# Side-chain swaps in a minibinder against Q89AI5

A glycine lies within the binding site of the target, the protein with UniProt accession Q89AI5. Having no side chain, it leaves a shallow spot on a helix that is otherwise rich in hydrophobic residues. The binder is a helical minibinder of 106 residues. All structures and outcomes described here come from computation, and none has been measured in an experiment.

Target sequence: MLKTILAFDTSMSVCSISLLHKNRKYNIQKECRNNHTLYLLPMIHEILKKNHVSLNEINIIATSKGPGSFSGVRIALAVAQGISLGLNLPHVISLSTILIMAEQVWNNHKISKVLAIITVNKTSVYWIQYSRNFHGLWIKKSKAIILNLSKALEKILSLKKQWALVGNGWDKFPKNILKKIFITNITFPNSKYIISLISANSIYQKKEVLHKIIPIYLNER

Starting binder sequence: SDEIQELRDELQRLADRVEELKQKILQLLQRISKGKLSPEIQDEIRQLAQLIRDLLQELQRLKERIDQLGSPDVRQLEDELKILLSEVQMLKQGIQGVQWATRIGS

Co-folded model of the target and the binder:
């Protein structure tokens, strides 16, 4: 059976919807900043209408699960789960925002080592490193940690190997220091690389059960 | 002040109603995950959608009352209200997704 995949991401300031249908890929994106609720469902409607695909033709729904905007990630998960439920699909694929950007690095530059820095607040960033193996799997090469800016800068300056840089947190650091490491222009995810991940390895097709539709679990603690 | 306490009490009542709504939705979704959307379940979804709209209206009215005070003493209320509004907006988006998919997929 041909797969028809609807993928979307609202984890950061740029929202993107992607559609794979009959082996053709479609993508739209818009700057939505903090207005994710105003853009997500209309953009899904737009991509389906423009490409003459009915919602009931979709058999895979995938979205990002973070890290990213608290409200943006929760809205994407809620919409993915709601549409999947109404279509009687058994589950949703959710993928790390970091892996989506990492797969873009691989697709654009064939670089297999990625360092992600994501803004948490004015004074701190999320840090994680990944490496891609020959099977298309991204393997963690560091713990996921939250660092203040001075600690993150110390860690950047101590790097011995070059890493492709992704995420929206790199603007917090002086550009003359960042010249010493390889820098990509990938500051936000694009949902077309959700489809690329799913196509690259079947491990990324593993799914979350629909009964966890409300990301209430992100507020626990 | 008495006015701030009245706002805090109203926010707590709305928070309790939002928590009740979330529990109803979770229970409904567990029933749905095992089968197709029956007419009974579709009616429950419509009722939940209406409850969500009602809560959003009440939360917006409360937001306006808090904004009109403009006092630094209401900052905690503002933060709590933002979280609650975000919760209900998320629920609205999810329910709209269900309603859209059942209308087209039927």
């Amino acid at each position: 059976m041909l797969k028809t995949i609807l993928a979307f991401d609202t984890s950061m300031s740029v929202c993107s919807i992607s559609l794979l249908h009959k082996n053709r890929k479609y993508n739209i994106q818009k700057e939505c900043r903090n207005n994710h609720t105003l853009y997500l469902l209309p953009m899904i409607h737009e991509i389906l209408k423009k490409n003459h695909v009915s919602l009931n033709e979709i058999n895979i729904i995938a979205t990002s699960k973070g890290p990213g905007s608290f409200s943006g990630v929760r809205i994407a998960l809620a919409v993915a789960q709601g549409i999947s439920l109404g279509l009687n699909l058994p589950h949703v694929i959710s993928l790390s925002t970091i892996l989506i950007m990492a797969e873009q690095v691989w697709n654009n530059h064939k670089i297999s080592k990625v360092l992600a820095i994501i803004t948490v607040n004015k004074t701190s960033v999320y840090w994680i490193q990944y490496s891609r193996n020959f099977h298309g799997l991204w393997i963690k090469k560091s713990k996921a940690i939250i660092l203040n800016l001075s600690k993150a800068l110390e860690k950047i300056l101590s790097l011995k190997k070059q890493w492709a840089l992704v995420g929206n947190g790199w603007d917090k650091f002086p550009k003359n220091i960042l010249k010493k490491i390889f820098i990509t222009n990938i500051t936000f995810p694009n949902s077309k690389y959700i489809i690329s991940l799913i196509s690259a390895n079947s491990i990324y097709q593993k799914k979350e059960v629909l009964h966890k539709i409300i990301p209430i679990y992100l507020n626990e603690r | 002040s008495d006015e701030i306490q009245e706002l805090r009490d109203e926010l707590q009542r709305l928070a309790d109603r939002v928590e009740e709504l979330k529990q109803k939705i979770l229970q409904l979704l567990q029933r749905i995950s095992k089968g197709k959307l029956s007419p009974e379940i579709q009616d429950e979804i419509r009722q939940l959608a209406q409850l969500i709209r009602d809560l959003l209206q009440e939360l917006q009215r409360l937001k306006e009352r808090i904004d009109q005070l403009g006092s630094p003493d209401v900052r905690q209320l503002e933060d709590e209200l933002k979280i609650l509004l975000s919760e209900v907006q998320m629920l609205k988006q999810g329910i709209q997704g269900v309603q859209w998919a059942t209308r087209i997929g039927s």

In the starting model, the binder's third helix places Val98 against that glycine, target Gly82, and against target Leu85. Binder Trp100 lies in a patch that includes target Leu41, Ile44 and Leu48, while Leu29 and Ile32 reach target Leu85 from the first helix. Each variant is made from, and compared with, the parent sequence, meaning the best design up to that point.

1. Assuming the binder acquires p.Ile25Val, the complex is predicted to be less stable. Ile25, in the first helix, has no steady contact with the target, whereas the smaller valine meets target Tyr217 in a shifted pose. Binder Lys22 also reaches Tyr217, but it comes near the like charge of target Arg221, and binder Glu87 loses its salt bridge to target Arg74. These electrostatic costs may outweigh the new contacts. Ile25 stays.

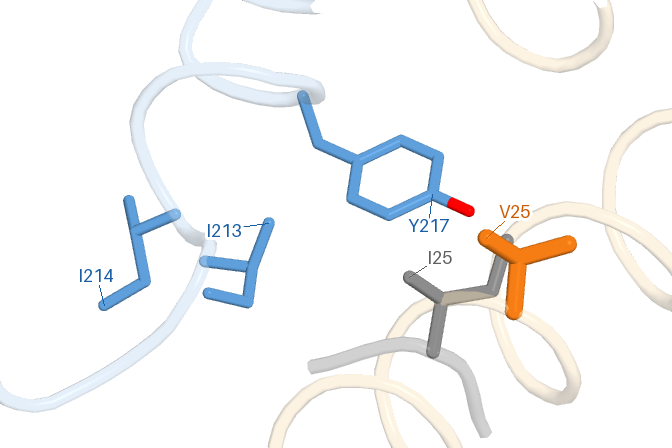
The p.Ile25Val swap beside target Ile213, Ile214 and Tyr217, with the old side chain in gray, the new one in orange and target residues in blue. Only one of the repeated predictions is pictured each time, with dashes for its possible hydrogen bonds; the text goes by what most predictions agree on, which may be fewer bonds.

2. The pair p.Leu29Trp and p.Val98Ser is predicted, relative to the parent sequence, to be highly detrimental to binding. Both original side chains rest on target Leu85, and after the swaps the binder cannot be placed on the target reliably. Tryptophan may be hard to accommodate, and serine removes hydrophobic surface from the Gly82 region, but this variant cannot separate the two effects. Neither swap is kept.

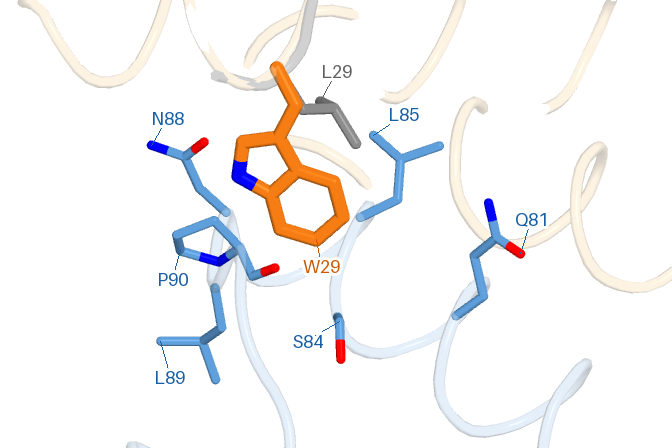
The p.Leu29Trp swap, with the old binder overlaid on the new pose, near target Gln81, Ser84, Leu85 and Asn88.

3. In predicted binding, the variant with p.Gln89Glu and p.Val98Leu is slightly improved. In the third helix, Gln89 only grazes target Thr37, while glutamate settles against it. Leu98 covers the same target residues as valine, Gly82 and Leu85, and its longer side chain may fill the space above the glycine more fully. Either swap could supply the small gain, and both enter the parent sequence.

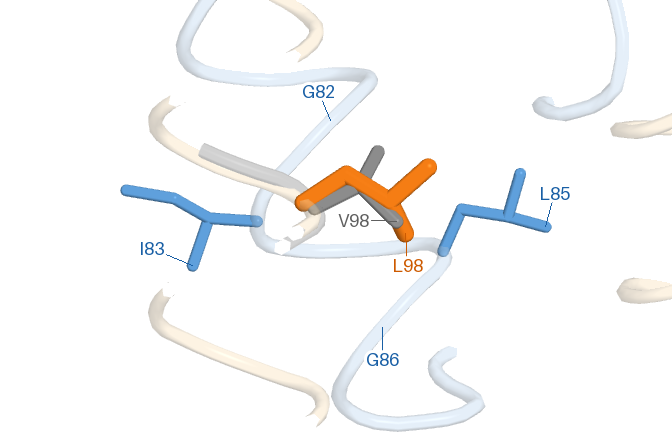
The p.Val98Leu swap beside target Gly82, Ile83, Leu85 and Gly86.

4. If the binder takes on p.Glu89Gln and p.Leu98Glu, the complex is expected to be far less stable. The binder adopts a different pose, in which position 89 leaves target Thr37 and position 98 leaves Gly82 and Leu85. Because Gln89 merely restores the starting residue, the evidence points to Glu98. A carboxylate is costly to strip of water, and this nonpolar surface offers it no compensating charge. Both swaps are discarded.

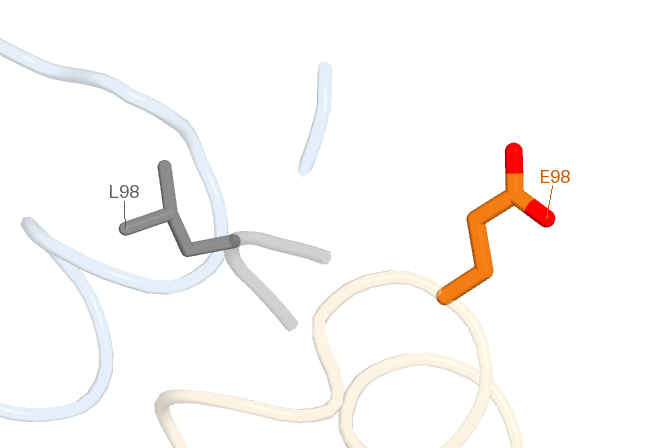
The p.Leu98Glu swap, with the old binder overlaid on the new pose and no target residue near enough to draw.

5. The swap p.Met90Leu is computed to be detrimental to binding. Met90, in the third helix, lies against target Arg74 and Ala78, while leucine touches Arg74 and Ile75. Contacts also change farther away: binder Leu29 loses target Leu85, although others form with target Gly86 and Leu218. Leucine may fit here only with some adjustment of the wider interface. The parent sequence is unchanged.

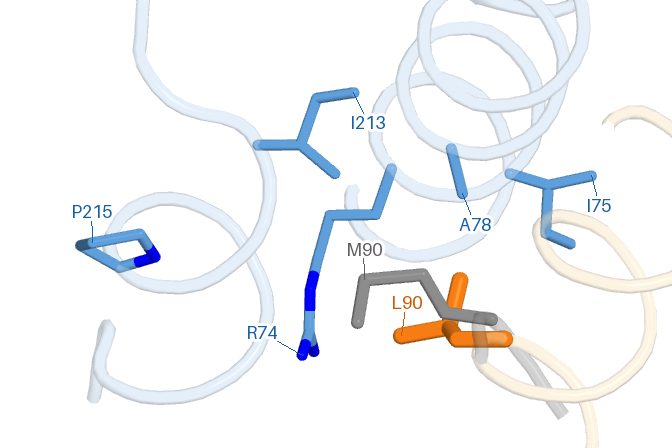
The p.Met90Leu swap among target Arg74, Ile75, Ala78, Ile213 and Pro215.

6. In modelled binding, the p.Met90Ile variant is improved. Isoleucine keeps target Arg74 and trades Ala78 for Ile75, just as leucine does, so its partners alone do not explain the opposite result. Shape may matter, since isoleucine branches closer to the backbone and is accommodated without the distant contact changes seen with leucine. Two side chains of identical composition need not be interchangeable. Ile90 is carried forward.

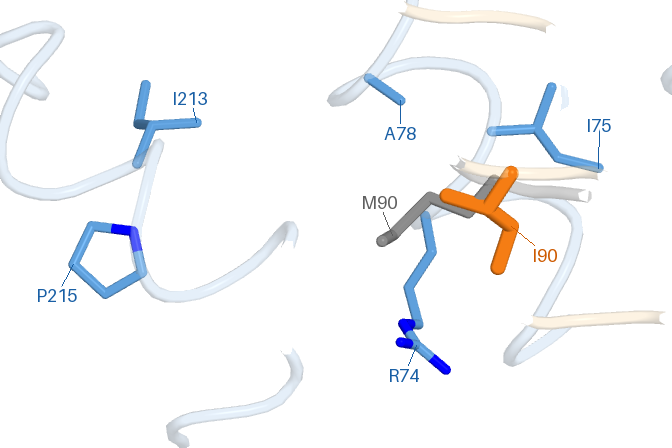
The p.Met90Ile swap among target Arg74, Ile75, Ala78, Ile213 and Pro215.

7. Assuming the binder acquires p.Glu89Asp, p.Gln93Val and p.Gly97Val, the complex is predicted to be much less stable. Positions 89 and 93 still touch target Thr37, and Val93 adds Ile75. Gly97 only brushes target Leu41, Gly82 and Ile83, whereas valine presses on these and on Val79. Meanwhile, binder Trp100 loses target Ile83. Valine may be too bulky where the helices approach closely, and both valine and aspartate are relatively poor helix formers. No single swap can be blamed, and none is kept.

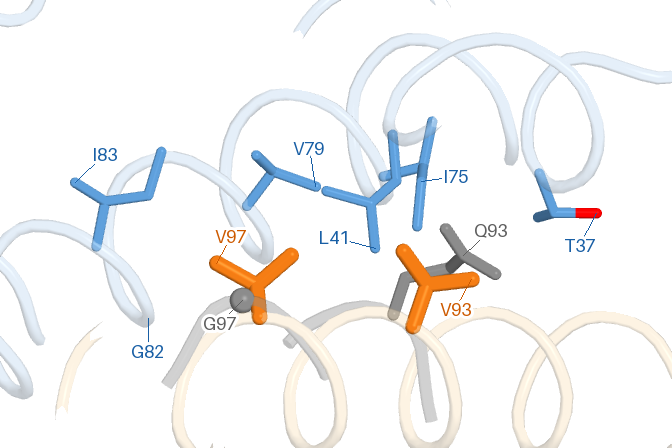
The p.Gln93Val and p.Gly97Val swaps facing target Thr37, Leu41, Ile75, Val79, Gly82 and Ile83.

8. Together, p.Gly94Leu, p.Gly97Ala and p.Ile104Thr are expected to be beneficial for binding. Both glycines make only marginal contact, but Leu94 rests on target Ala78 and Gln81, and Ala97 on Val79 and Gly82. Thr104 keeps the contact that isoleucine makes with target Leu55, though in this model not the one with Asn56. Replacing the glycines plausibly fills gaps and steadies the third helix, but the credit belongs to the set. Binder Trp100 again loses target Ile83, so that loss alone is unlikely to explain the previous result. All three swaps join the parent sequence.

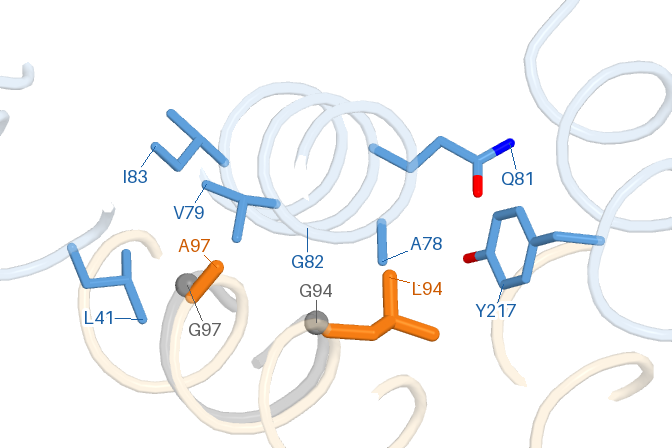
The p.Gly94Leu and p.Gly97Ala swaps facing target residues including Ala78, Val79, Gln81 and Gly82.

9. In predicted binding, the p.Gly105Ser variant is essentially unchanged. Near the end of the third helix, the backbone of Gly105 forms a hydrogen bond with target Asn56. Serine bonds instead to the backbone of target Gly86, which may be an even exchange. New contacts elsewhere, with target His211, Pro215 and Tyr217, bring no evident benefit. The swap is not adopted.

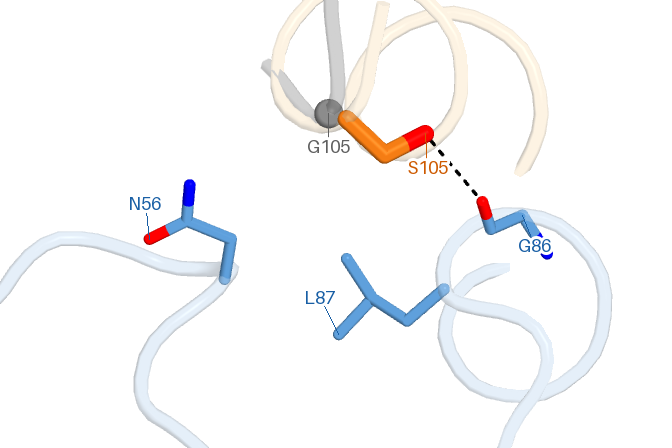
The p.Gly105Ser swap beside target Asn56, Gly86 and Leu87.

10. With p.Gln93Leu in the binder, the complex is computed to be about as stable as before. Glutamine touches target Thr37, while leucine also reaches the hydrophobic Leu41, Ile75 and Val79. Salt bridges appear from binder Glu19 to target Arg221 and from binder Glu87 to target Arg74, although binder Lys22 also approaches the positive Arg221. The contacts do not explain why so much added packing yields no gain. Gln93 stays.

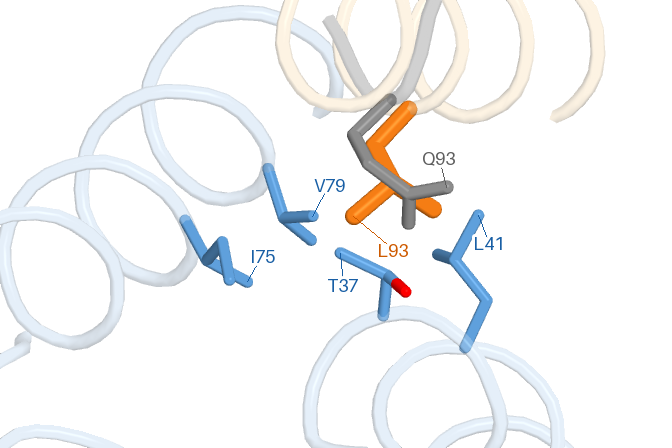
The p.Gln93Leu swap beside target Thr37, Leu41, Ile75 and Val79.

11. Relative to the parent sequence, p.Gly105Asn is predicted to be slightly beneficial for binding. Like serine, asparagine replaces the hydrogen bond to target Asn56 with one to the backbone of Gly86. It is also large enough to lean on target Leu87. This extra packing may be why asparagine gives a small advantage where serine gives none. Asn105 is carried forward.

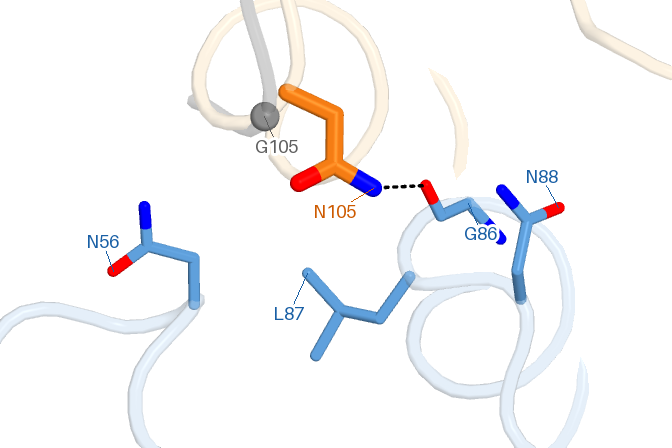
The p.Gly105Asn swap beside target Asn56, Gly86, Leu87 and Asn88.

12. In modelled binding, the p.Leu29Asn variant is about level with the parent sequence. Asparagine keeps the contact that leucine makes with target Leu85 and adds Lys212. Elsewhere, binder Ala15 and Val18 meet target Leu218 and Ile216, respectively, while binder Arg8 nears the like charge of target Arg221. Tolerance of a polar residue suggests that position 29 is not tightly buried. Leu29 is retained.

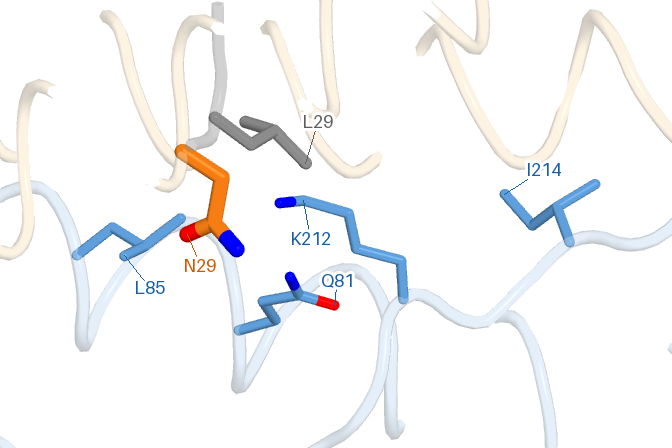
The p.Leu29Asn swap near target Gln81, Leu85, Lys212 and Ile214.

13. If the binder acquires p.Leu29Tyr, the complex is expected to remain about as stable. Tyrosine still touches target Leu85, extends to Leu210, His211 and Ile214, and forms hydrogen bonds to the backbone of Leu210 and His211. The cost of taking these polar groups out of water may cancel the gain. That a large aromatic residue fits here also hints that Ser98 is the more harmful swap in variant 2, although tryptophan is never tested alone. The parent sequence keeps leucine.

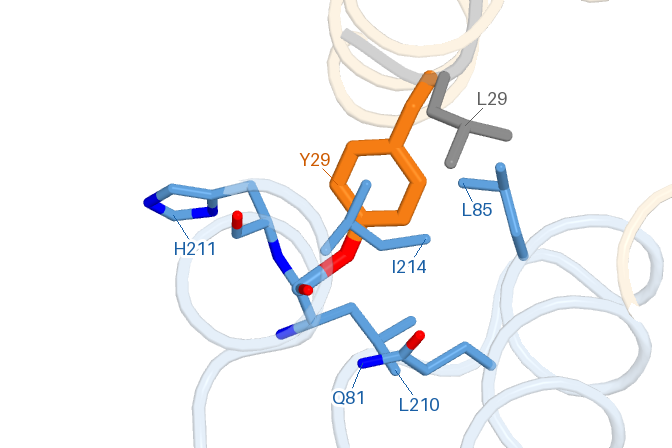
The p.Leu29Tyr swap near target Gln81, Leu85, Leu210, His211 and Ile214.

14. The swap p.Leu29Ile is predicted to be roughly neutral for binding. Isoleucine sits against target Leu85 just as leucine does. The two isomers give different outcomes at position 90 but not here, which suggests that position 29 has room for a range of shapes. Leu29 remains.

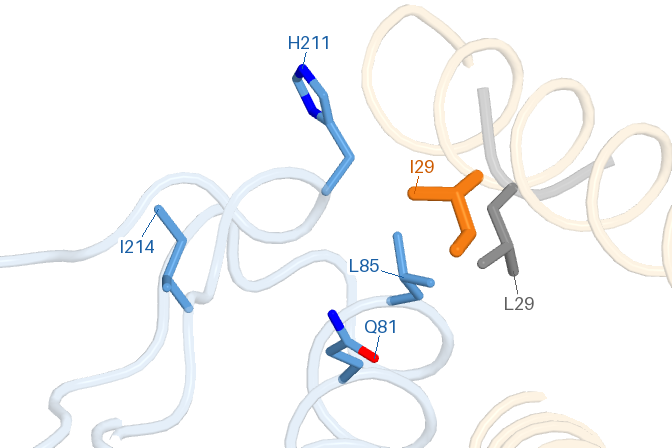
The p.Leu29Ile swap near target Gln81, Leu85, His211 and Ile214.

The best design overall is variant 11, whose predicted binding is far better than that of the start and whose interface is modelled with confidence. It carries p.Gln89Glu, p.Met90Ile, p.Gly94Leu, p.Gly97Ala, p.Val98Leu, p.Ile104Thr and p.Gly105Asn.

Final binder sequence: SDEIQELRDELQRLADRVEELKQKILQLLQRISKGKLSPEIQDEIRQLAQLIRDLLQELQRLKERIDQLGSPDVRQLEDELKILLSEVEILKQLIQALQWATRTNS

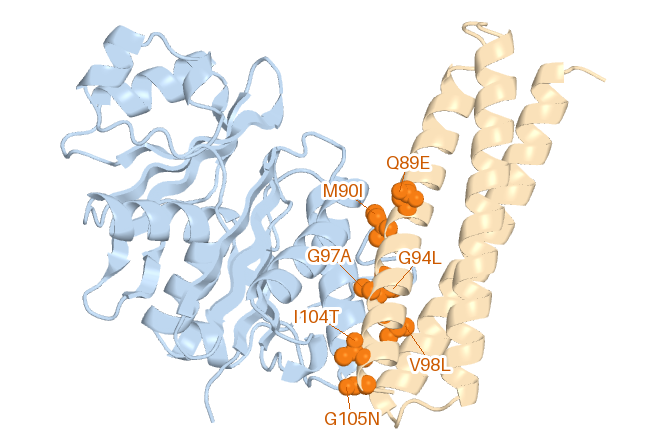
The whole final complex, with the target in pale blue, the binder in pale orange and the side chains that differ from the start as orange spheres.

Against this target, the predictions favor a mostly hydrophobic face on the binder's third helix, with each side chain sized to its place. They prefer isoleucine to leucine or methionine at position 90, against target Arg74. They also favor, as parts of combined swaps, Leu94 on target Ala78, a small Ala97 against Val79 and Gly82, and Leu98 over Gly82 and Leu85. Binder Trp100, in the patch around target Leu41 and Leu48, and Ala101, against target Ile83, Gly86 and Leu87, also carry the modelled interface, though neither is varied. At position 105, a slight advantage goes to asparagine, which both bonds to the target backbone and touches Leu87.

In the first helix, the predictions favor keeping Ile25 over valine and leave considerable freedom at position 29. They argue most clearly against a negative charge at position 98, and less certainly against serine there or the combination of Asp89, Val93 and Val97. Extra contacts at positions 29 and 93 bring no predicted gain, so a swap should not be preferred simply because it touches more of the target.